# Substitutions in an antibody Fv against an S4 domain protein

The starting design was an antibody Fv modelled against an RNA-binding S4 domain-containing protein from the Terrabacteria group. All structures and binding effects here were computed, not measured.

Target sequence: MKLDQFLKWQGLVGTGGEAKQRIQRGDVTVNGAIETRRGRQLAPGDAVAIDGREVLMLSPRRERGGHGGPTP

Starting design: VH: QVQLVQSGAEVKKPGASVKVSCKASGYTFTSHNMHWVRQAPGQGLEWIGYILSLNGKTYYNQKFKNRVTMTRDTSTSTAYMELSRLRSEDTAVYYCARDFRGRGIAGSILDIWGQGTTLTVSS VL: DIQMTQSPSSLSASVGDRVTITCKASQSVSTSESNVLNWYQQKPGKAPKLLIYAASTLQSGVPSRFSGSGSGTDFTLTISPVQAEDFATYYCQQGYSSTVTFGAGTKLELK

HC and LC mark the binder's heavy and light chains, and numbering is sequential along each chain.

CDR-H2 gathered around target N31, which HC Y50, L52, N55 and Y59 all touched. Nearby, HC L54 lay against target E54 and L56, and HC K57 formed a salt bridge with target D46. In CDR-H3, HC R101 hydrogen-bonded to target T29, HC R103 paired with target D51, and HC A106 rested on target D27 and I34. CDR-L1 met target R25 through LC T31 and E33.

Each variant was made from the current lead, initially this design, and ranked against it.

## HC L52→N

With HC L52→N, the modelled complex seemed more loosely bound. Leucine had rested against target N31, and the variant could not be placed reliably. Asparagine is similar in size but polar, so the loss of nonpolar packing is a plausible cause.

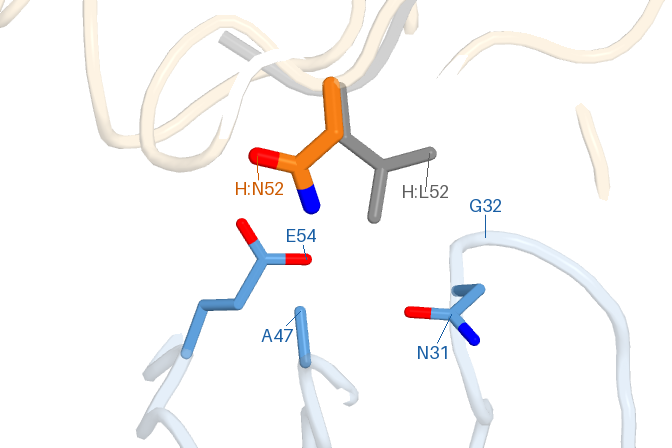
HC L52→N overlaid on the earlier pose, with the old side chain gray, the new one orange, and target N31, G32, A47 and E54 blue. In every panel, a dashed line is a polar contact in that particular model; the text follows the consensus of the predictions, so the two can differ.

## HC N33→R + HC R101→L

When HC N33→R + HC R101→L was applied, predicted binding went down. HC N33, in CDR-H1, had only grazed target G32 and E54, while HC R101 had made a hydrogen bond to target T29 that a leucine side chain cannot form. No dependable pose emerged, and the effects of the two substitutions could not be separated.

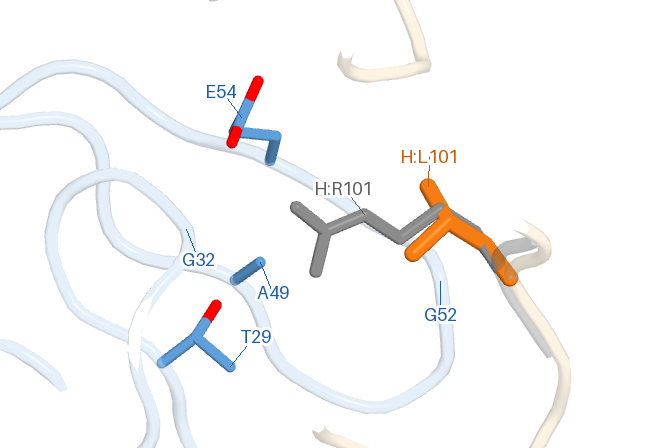
HC R101→L overlaid on the earlier pose, near target T29, G52 and E54.

## HC A106→D

With HC A106→D engineered in, the target was predicted to find the binder a looser partner. Alanine had sat against target D27 and I34. The new arrangement was uncertain, but aspartate would bring a negative charge close to that of target D27, which suggests repulsion.

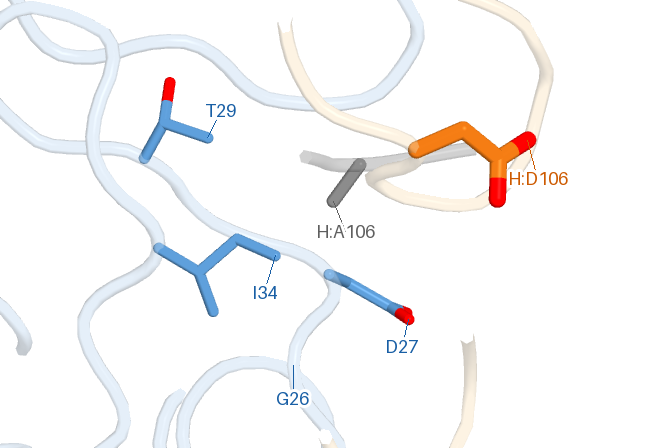
HC A106→D beside target G26, D27, T29 and I34.

## HC A106→S

Under HC A106→S, predicted affinity held about steady. Serine kept alanine's contact with target I34 and hydrogen-bonded to the backbone of target G26 and D27. Packing against target D27 was lost, as was that of HC N55 against target L56. Gains and losses may have cancelled, and the starting design remained the current lead.

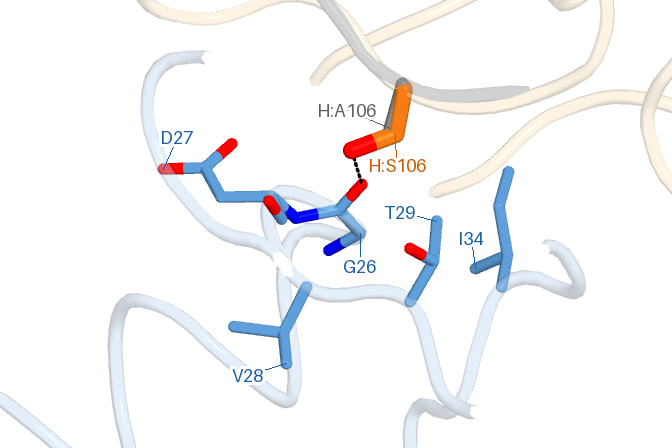
HC A106→S with target G26, D27 and I34.

## LC T31→D

With LC T31→D, the complex seemed less tightly bound in the prediction. Threonine had hydrogen-bonded to the backbone of target R25 and leaned on target G26, while the variant's placement was unresolved. A charged aspartate cannot donate a hydrogen bond as a hydroxyl can, which may make it a poor match for this stretch of backbone.

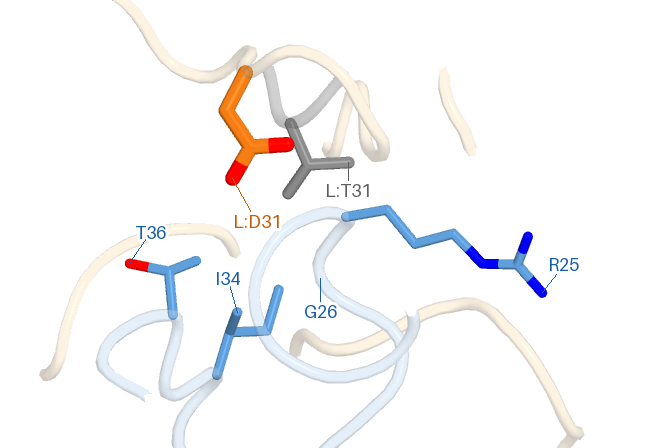
LC T31→D overlaid on the earlier pose, near target R25 and G26.

## HC L54→F

When HC L54→F was applied, computed binding fell. Leucine had fitted against target E54 and L56, and no trustworthy pose was found with phenylalanine. Both side chains are hydrophobic, so the size or flat shape of the ring was the likelier problem.

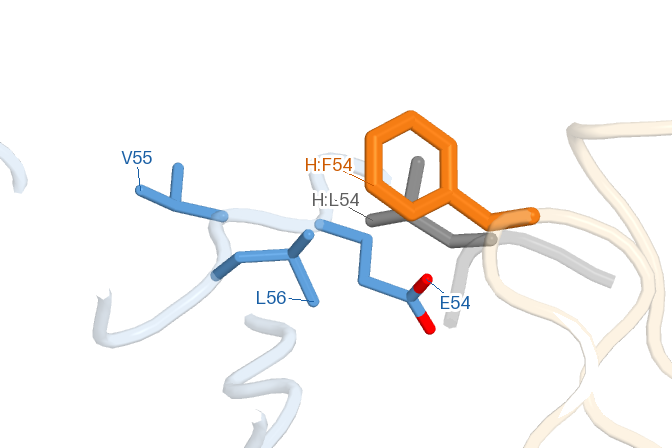
HC L54→F beside target E54, V55 and L56.

## HC R101→Y

Engineering in HC R101→Y gave the target what was expected to be a looser partner. Arginine had hydrogen-bonded to target T29, and tyrosine's contacts could not be assigned with confidence. Tyrosine can also form hydrogen bonds, so arginine's charge or flexible reach probably mattered.

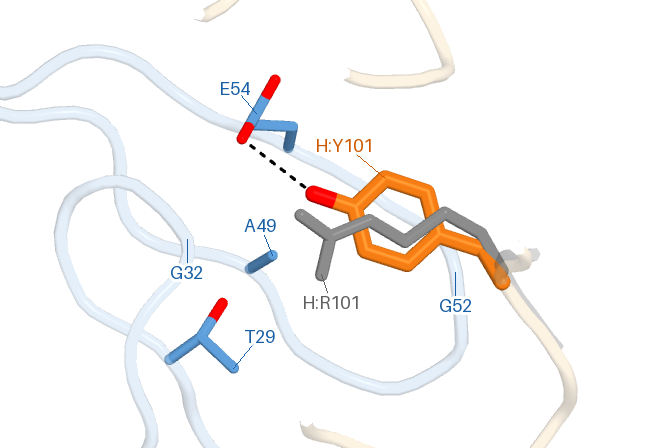
HC R101→Y with target T29, G52 and E54.

## HC Y50→S + LC E33→Y

Under HC Y50→S + LC E33→Y, predicted affinity went down. HC Y50 had hydrogen-bonded to the backbone of target N31 and covered target G32, and LC E33 had lain against target R25. Serine lacks tyrosine's reach, and replacing glutamate removed a negative charge beside an arginine. Either could have hurt, and the model was too uncertain to tell.

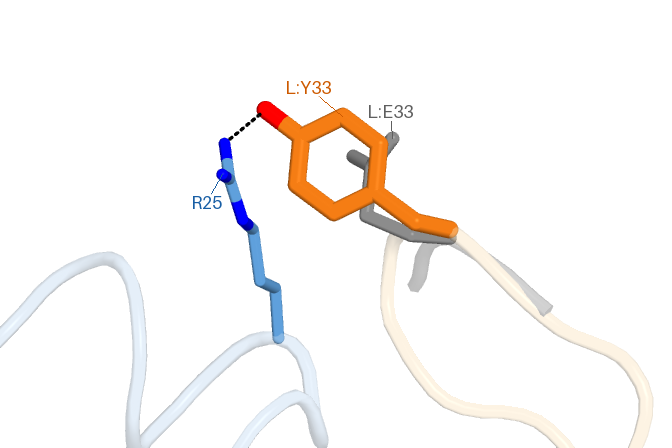
LC E33→Y beside target R25.

## HC N55→R

With HC N55→R, the modelled complex seemed more loosely held. Asparagine had hydrogen-bonded to target N31 and the backbone of target G45 while touching target L56. The variant had no convincing pose. A much longer arginine probably could not reproduce the short amide's geometry.

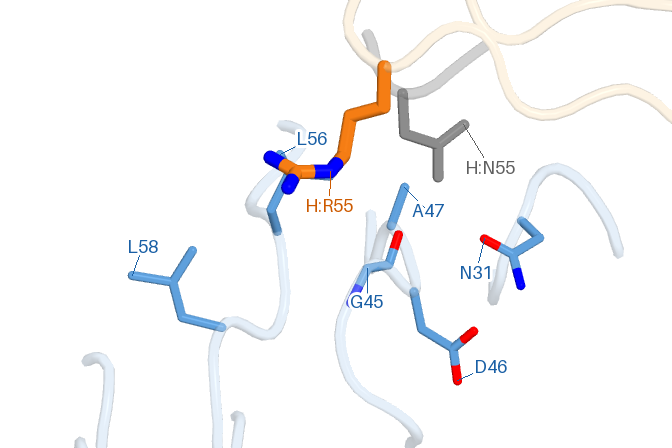
HC N55→R overlaid on the earlier pose, near target N31, G45, D46 and L56.

## HC A106→T + LC V36→F

When HC A106→T + LC V36→F was applied, predicted binding went up. Where alanine had touched target D27 and I34, threonine touched target D27 and T29 and hydrogen-bonded to the backbone of target G26. In CDR-L1, valine had scarcely reached target I34, whereas the larger phenylalanine settled against that hydrophobic side chain.

Elsewhere, HC N55 lost its packing with target L56, and LC T31 with target G26. The new contacts apparently outweighed those losses, though neither substitution can be credited alone. Both were carried forward in the new current lead.

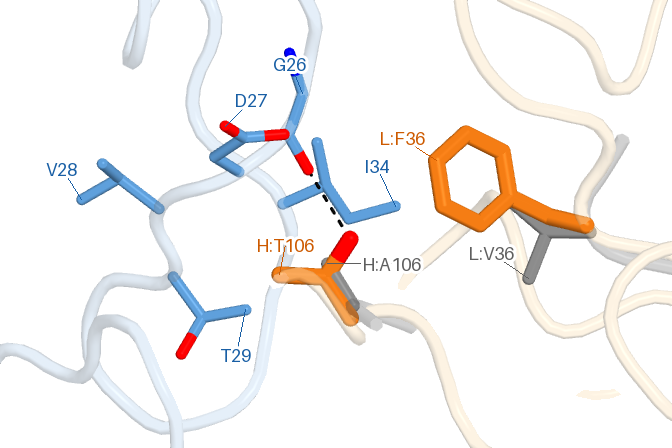
HC A106→T + LC V36→F with target G26, D27, T29 and I34.

## LC E33→L

With LC E33→L engineered in, the target was predicted to find the binder a far looser partner. Glutamate had lain alongside target R25, and the variant could not be positioned reliably. Leucine offers packing surface but no charge, which suggests that attraction to the arginine mattered.

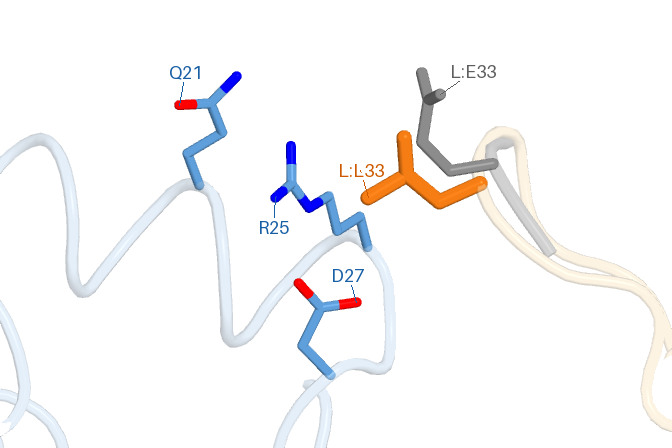
LC E33→L overlaid on the earlier pose, near target Q21, R25 and D27.

## HC L52→V

Under HC L52→V, computed affinity rose. Valine rested against target N31 as leucine had, so the contacts do not explain the gain. Its shorter, β-branched side chain may have fitted more comfortably while staying nonpolar. This variant became the current lead.

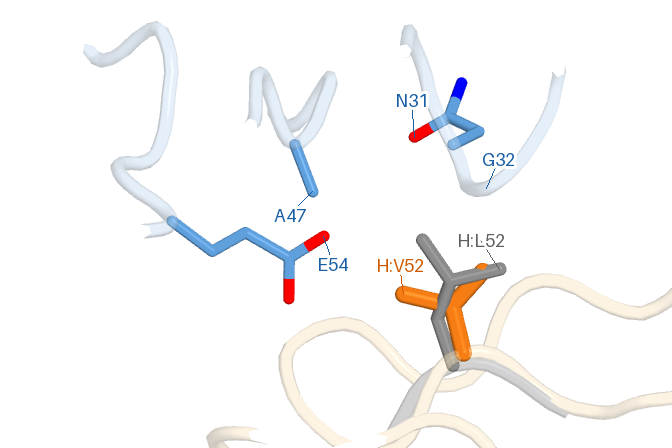
HC L52→V with target N31, G32, A47 and E54.

## HC L54→W

With HC L54→W, the predicted complex seemed far more loosely bound. Leucine's fit against target E54 and L56 gave way to an uncertain pose. Together with the phenylalanine variant, this suggests that the site accommodates an aliphatic side chain better than a bulky ring.

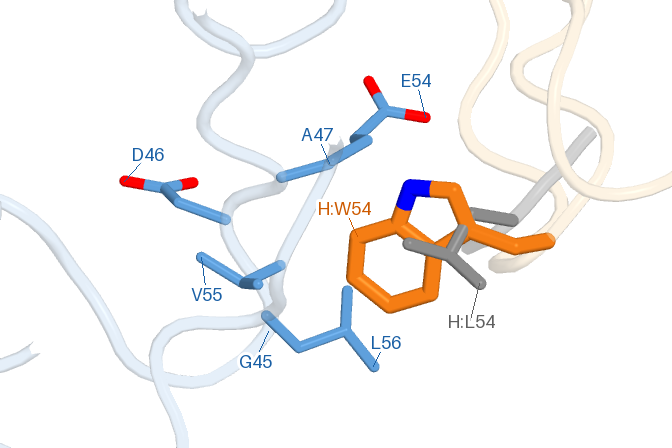
HC L54→W overlaid on the earlier pose, near target A47, E54 and L56.

## LC S98→Y

When LC S98→Y was applied, modelled binding went down. This CDR-L3 serine had only brushed target A33. Tyrosine made fuller contact with it, but the salt bridge between HC K57 and target D46 disappeared. The local gain may have come at a greater cost elsewhere in the interface.

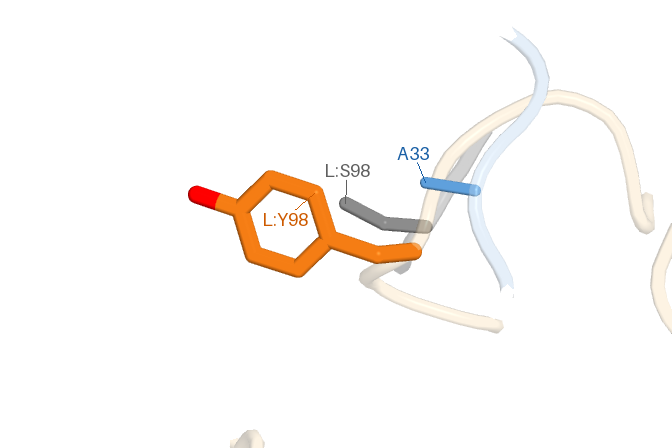
LC S98→Y beside target A33.

## HC V52→P + HC T106→S

Engineering in HC V52→P + HC T106→S made the binder a much looser partner in the prediction. Proline gave up valine's contact with target N31 and only skimmed target E54. Serine kept threonine's hydrogen bond to the backbone of target G26 and its contact with target D27, but no longer reached target T29.

Serine had earlier been about as good as alanine at that position, so proline is the stronger suspect, though this variant did not isolate it.

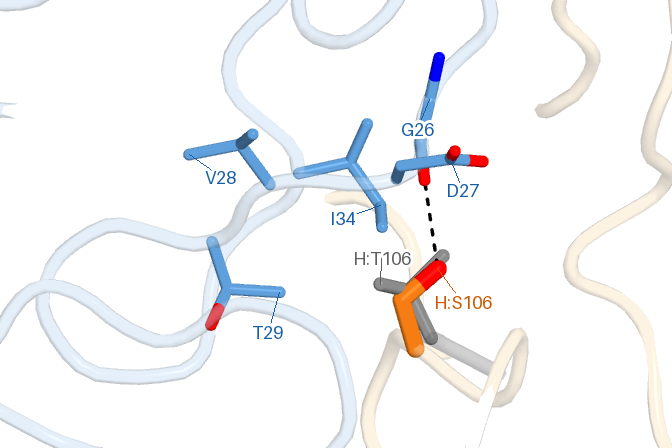
HC T106→S with target G26, D27, T29 and I34.

## LC S34→R

Under LC S34→R, predicted affinity went up sharply. Serine, in CDR-L1, had made only glancing contact with target R25. Arginine lay against that residue and formed a salt bridge with target D27. In addition, LC E33 gained a salt bridge with target R25 and HC T106 reached target I34, while HC R103 stopped packing against target D51.

The substitution brought two positive side chains close together. Each had an acidic partner across the interface, however, which probably offset the repulsion. This variant became the current lead.

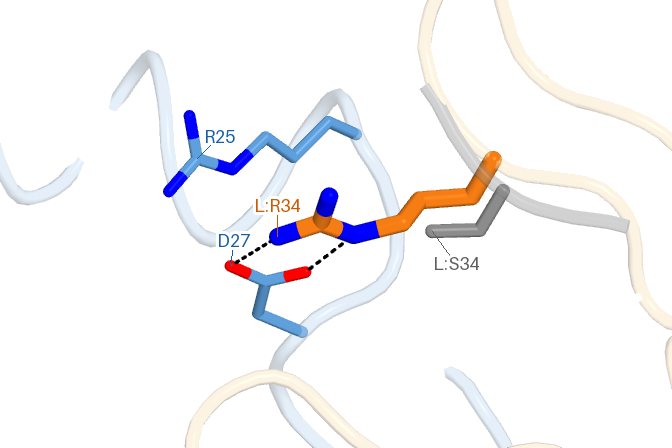
LC S34→R with target R25 and D27.

## HC R101→A

With HC R101→A, the modelled complex seemed far less tightly bound. In the current lead, this arginine formed a salt bridge with target E54. Alanine made no lasting contact, and HC Y50 also lost a hydrogen bond to the backbone of target A33. The result supports the inference that this position needs a long, positive side chain, which neither leucine nor tyrosine had supplied.

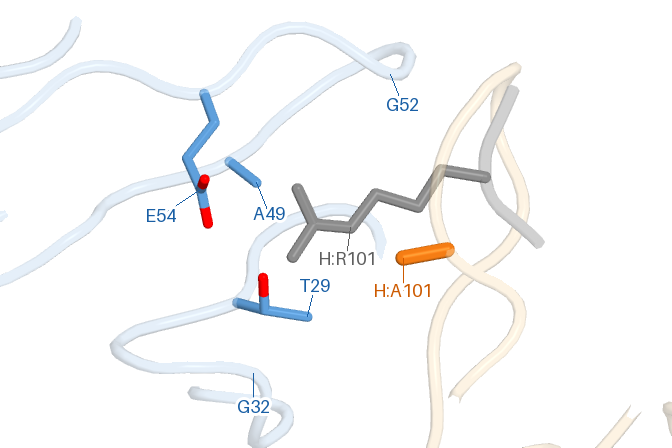
HC R101→A with target T29, G52 and E54.

## HC V52→A

When HC V52→A was applied, predicted binding dropped steeply. Valine had pressed against target N31, whereas alanine held no consistent contact with the target. A lone methyl group was probably too short to span the gap.

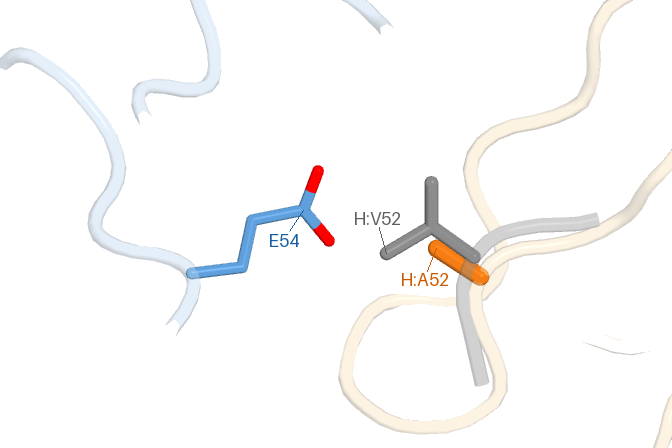
HC V52→A near target E54, with the earlier binder overlaid on the new pose.

## The final design and what the target wants

The top-ranked design carried HC L52→V + HC A106→T + LC S34→R + LC V36→F. It was predicted to bind far better than the start, and its interface was modelled with confidence.

Final design: VH: QVQLVQSGAEVKKPGASVKVSCKASGYTFTSHNMHWVRQAPGQGLEWIGYIVSLNGKTYYNQKFKNRVTMTRDTSTSTAYMELSRLRSEDTAVYYCARDFRGRGITGSILDIWGQGTTLTVSS VL: DIQMTQSPSSLSASVGDRVTITCKASQSVSTSERNFLNWYQQKPGKAPKLLIYAASTLQSGVPSRFSGSGSGTDFTLTISPVQAEDFATYYCQQGYSSTVTFGAGTKLELK

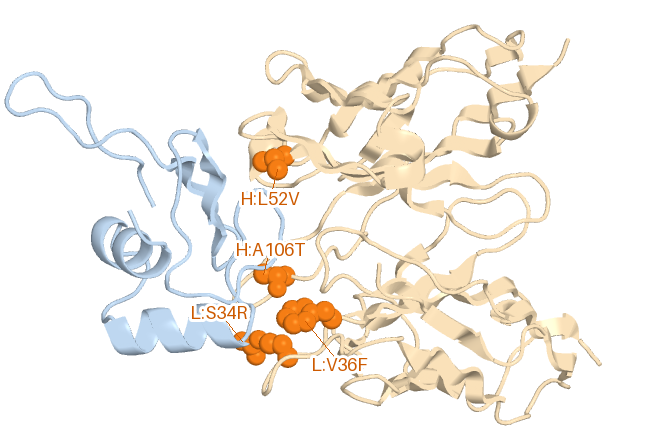
The whole final complex, with the target pale blue, the binder pale orange, and the side chains that differ from the start as orange spheres.

Around target N31, the predictions favored a close fit from CDR-H2. HC position 52 did best with a medium-sized nonpolar side chain: valine ranked above leucine, while asparagine and alanine lost ground. Aliphatic HC L54 suited target E54 and L56, and the short amide of HC N55 suited target N31 and the backbone of G45. HC Y50 hydrogen-bonded to the target's backbone, although it was never substituted alone.

Elsewhere, the predictions favored complementary charges, with HC R101 opposite target E54, LC E33 opposite target R25, and LC R34 opposite target D27. Around target G26 and I34, they favored the small, hydroxyl-bearing HC T106 and the aromatic LC F36, taken as a pair.

The predictions argued against aspartate at HC 106 or LC 31, aromatic rings at HC 54, tyrosine at LC 98, arginine at HC 55, and uncharged replacements for HC R101 or LC E33.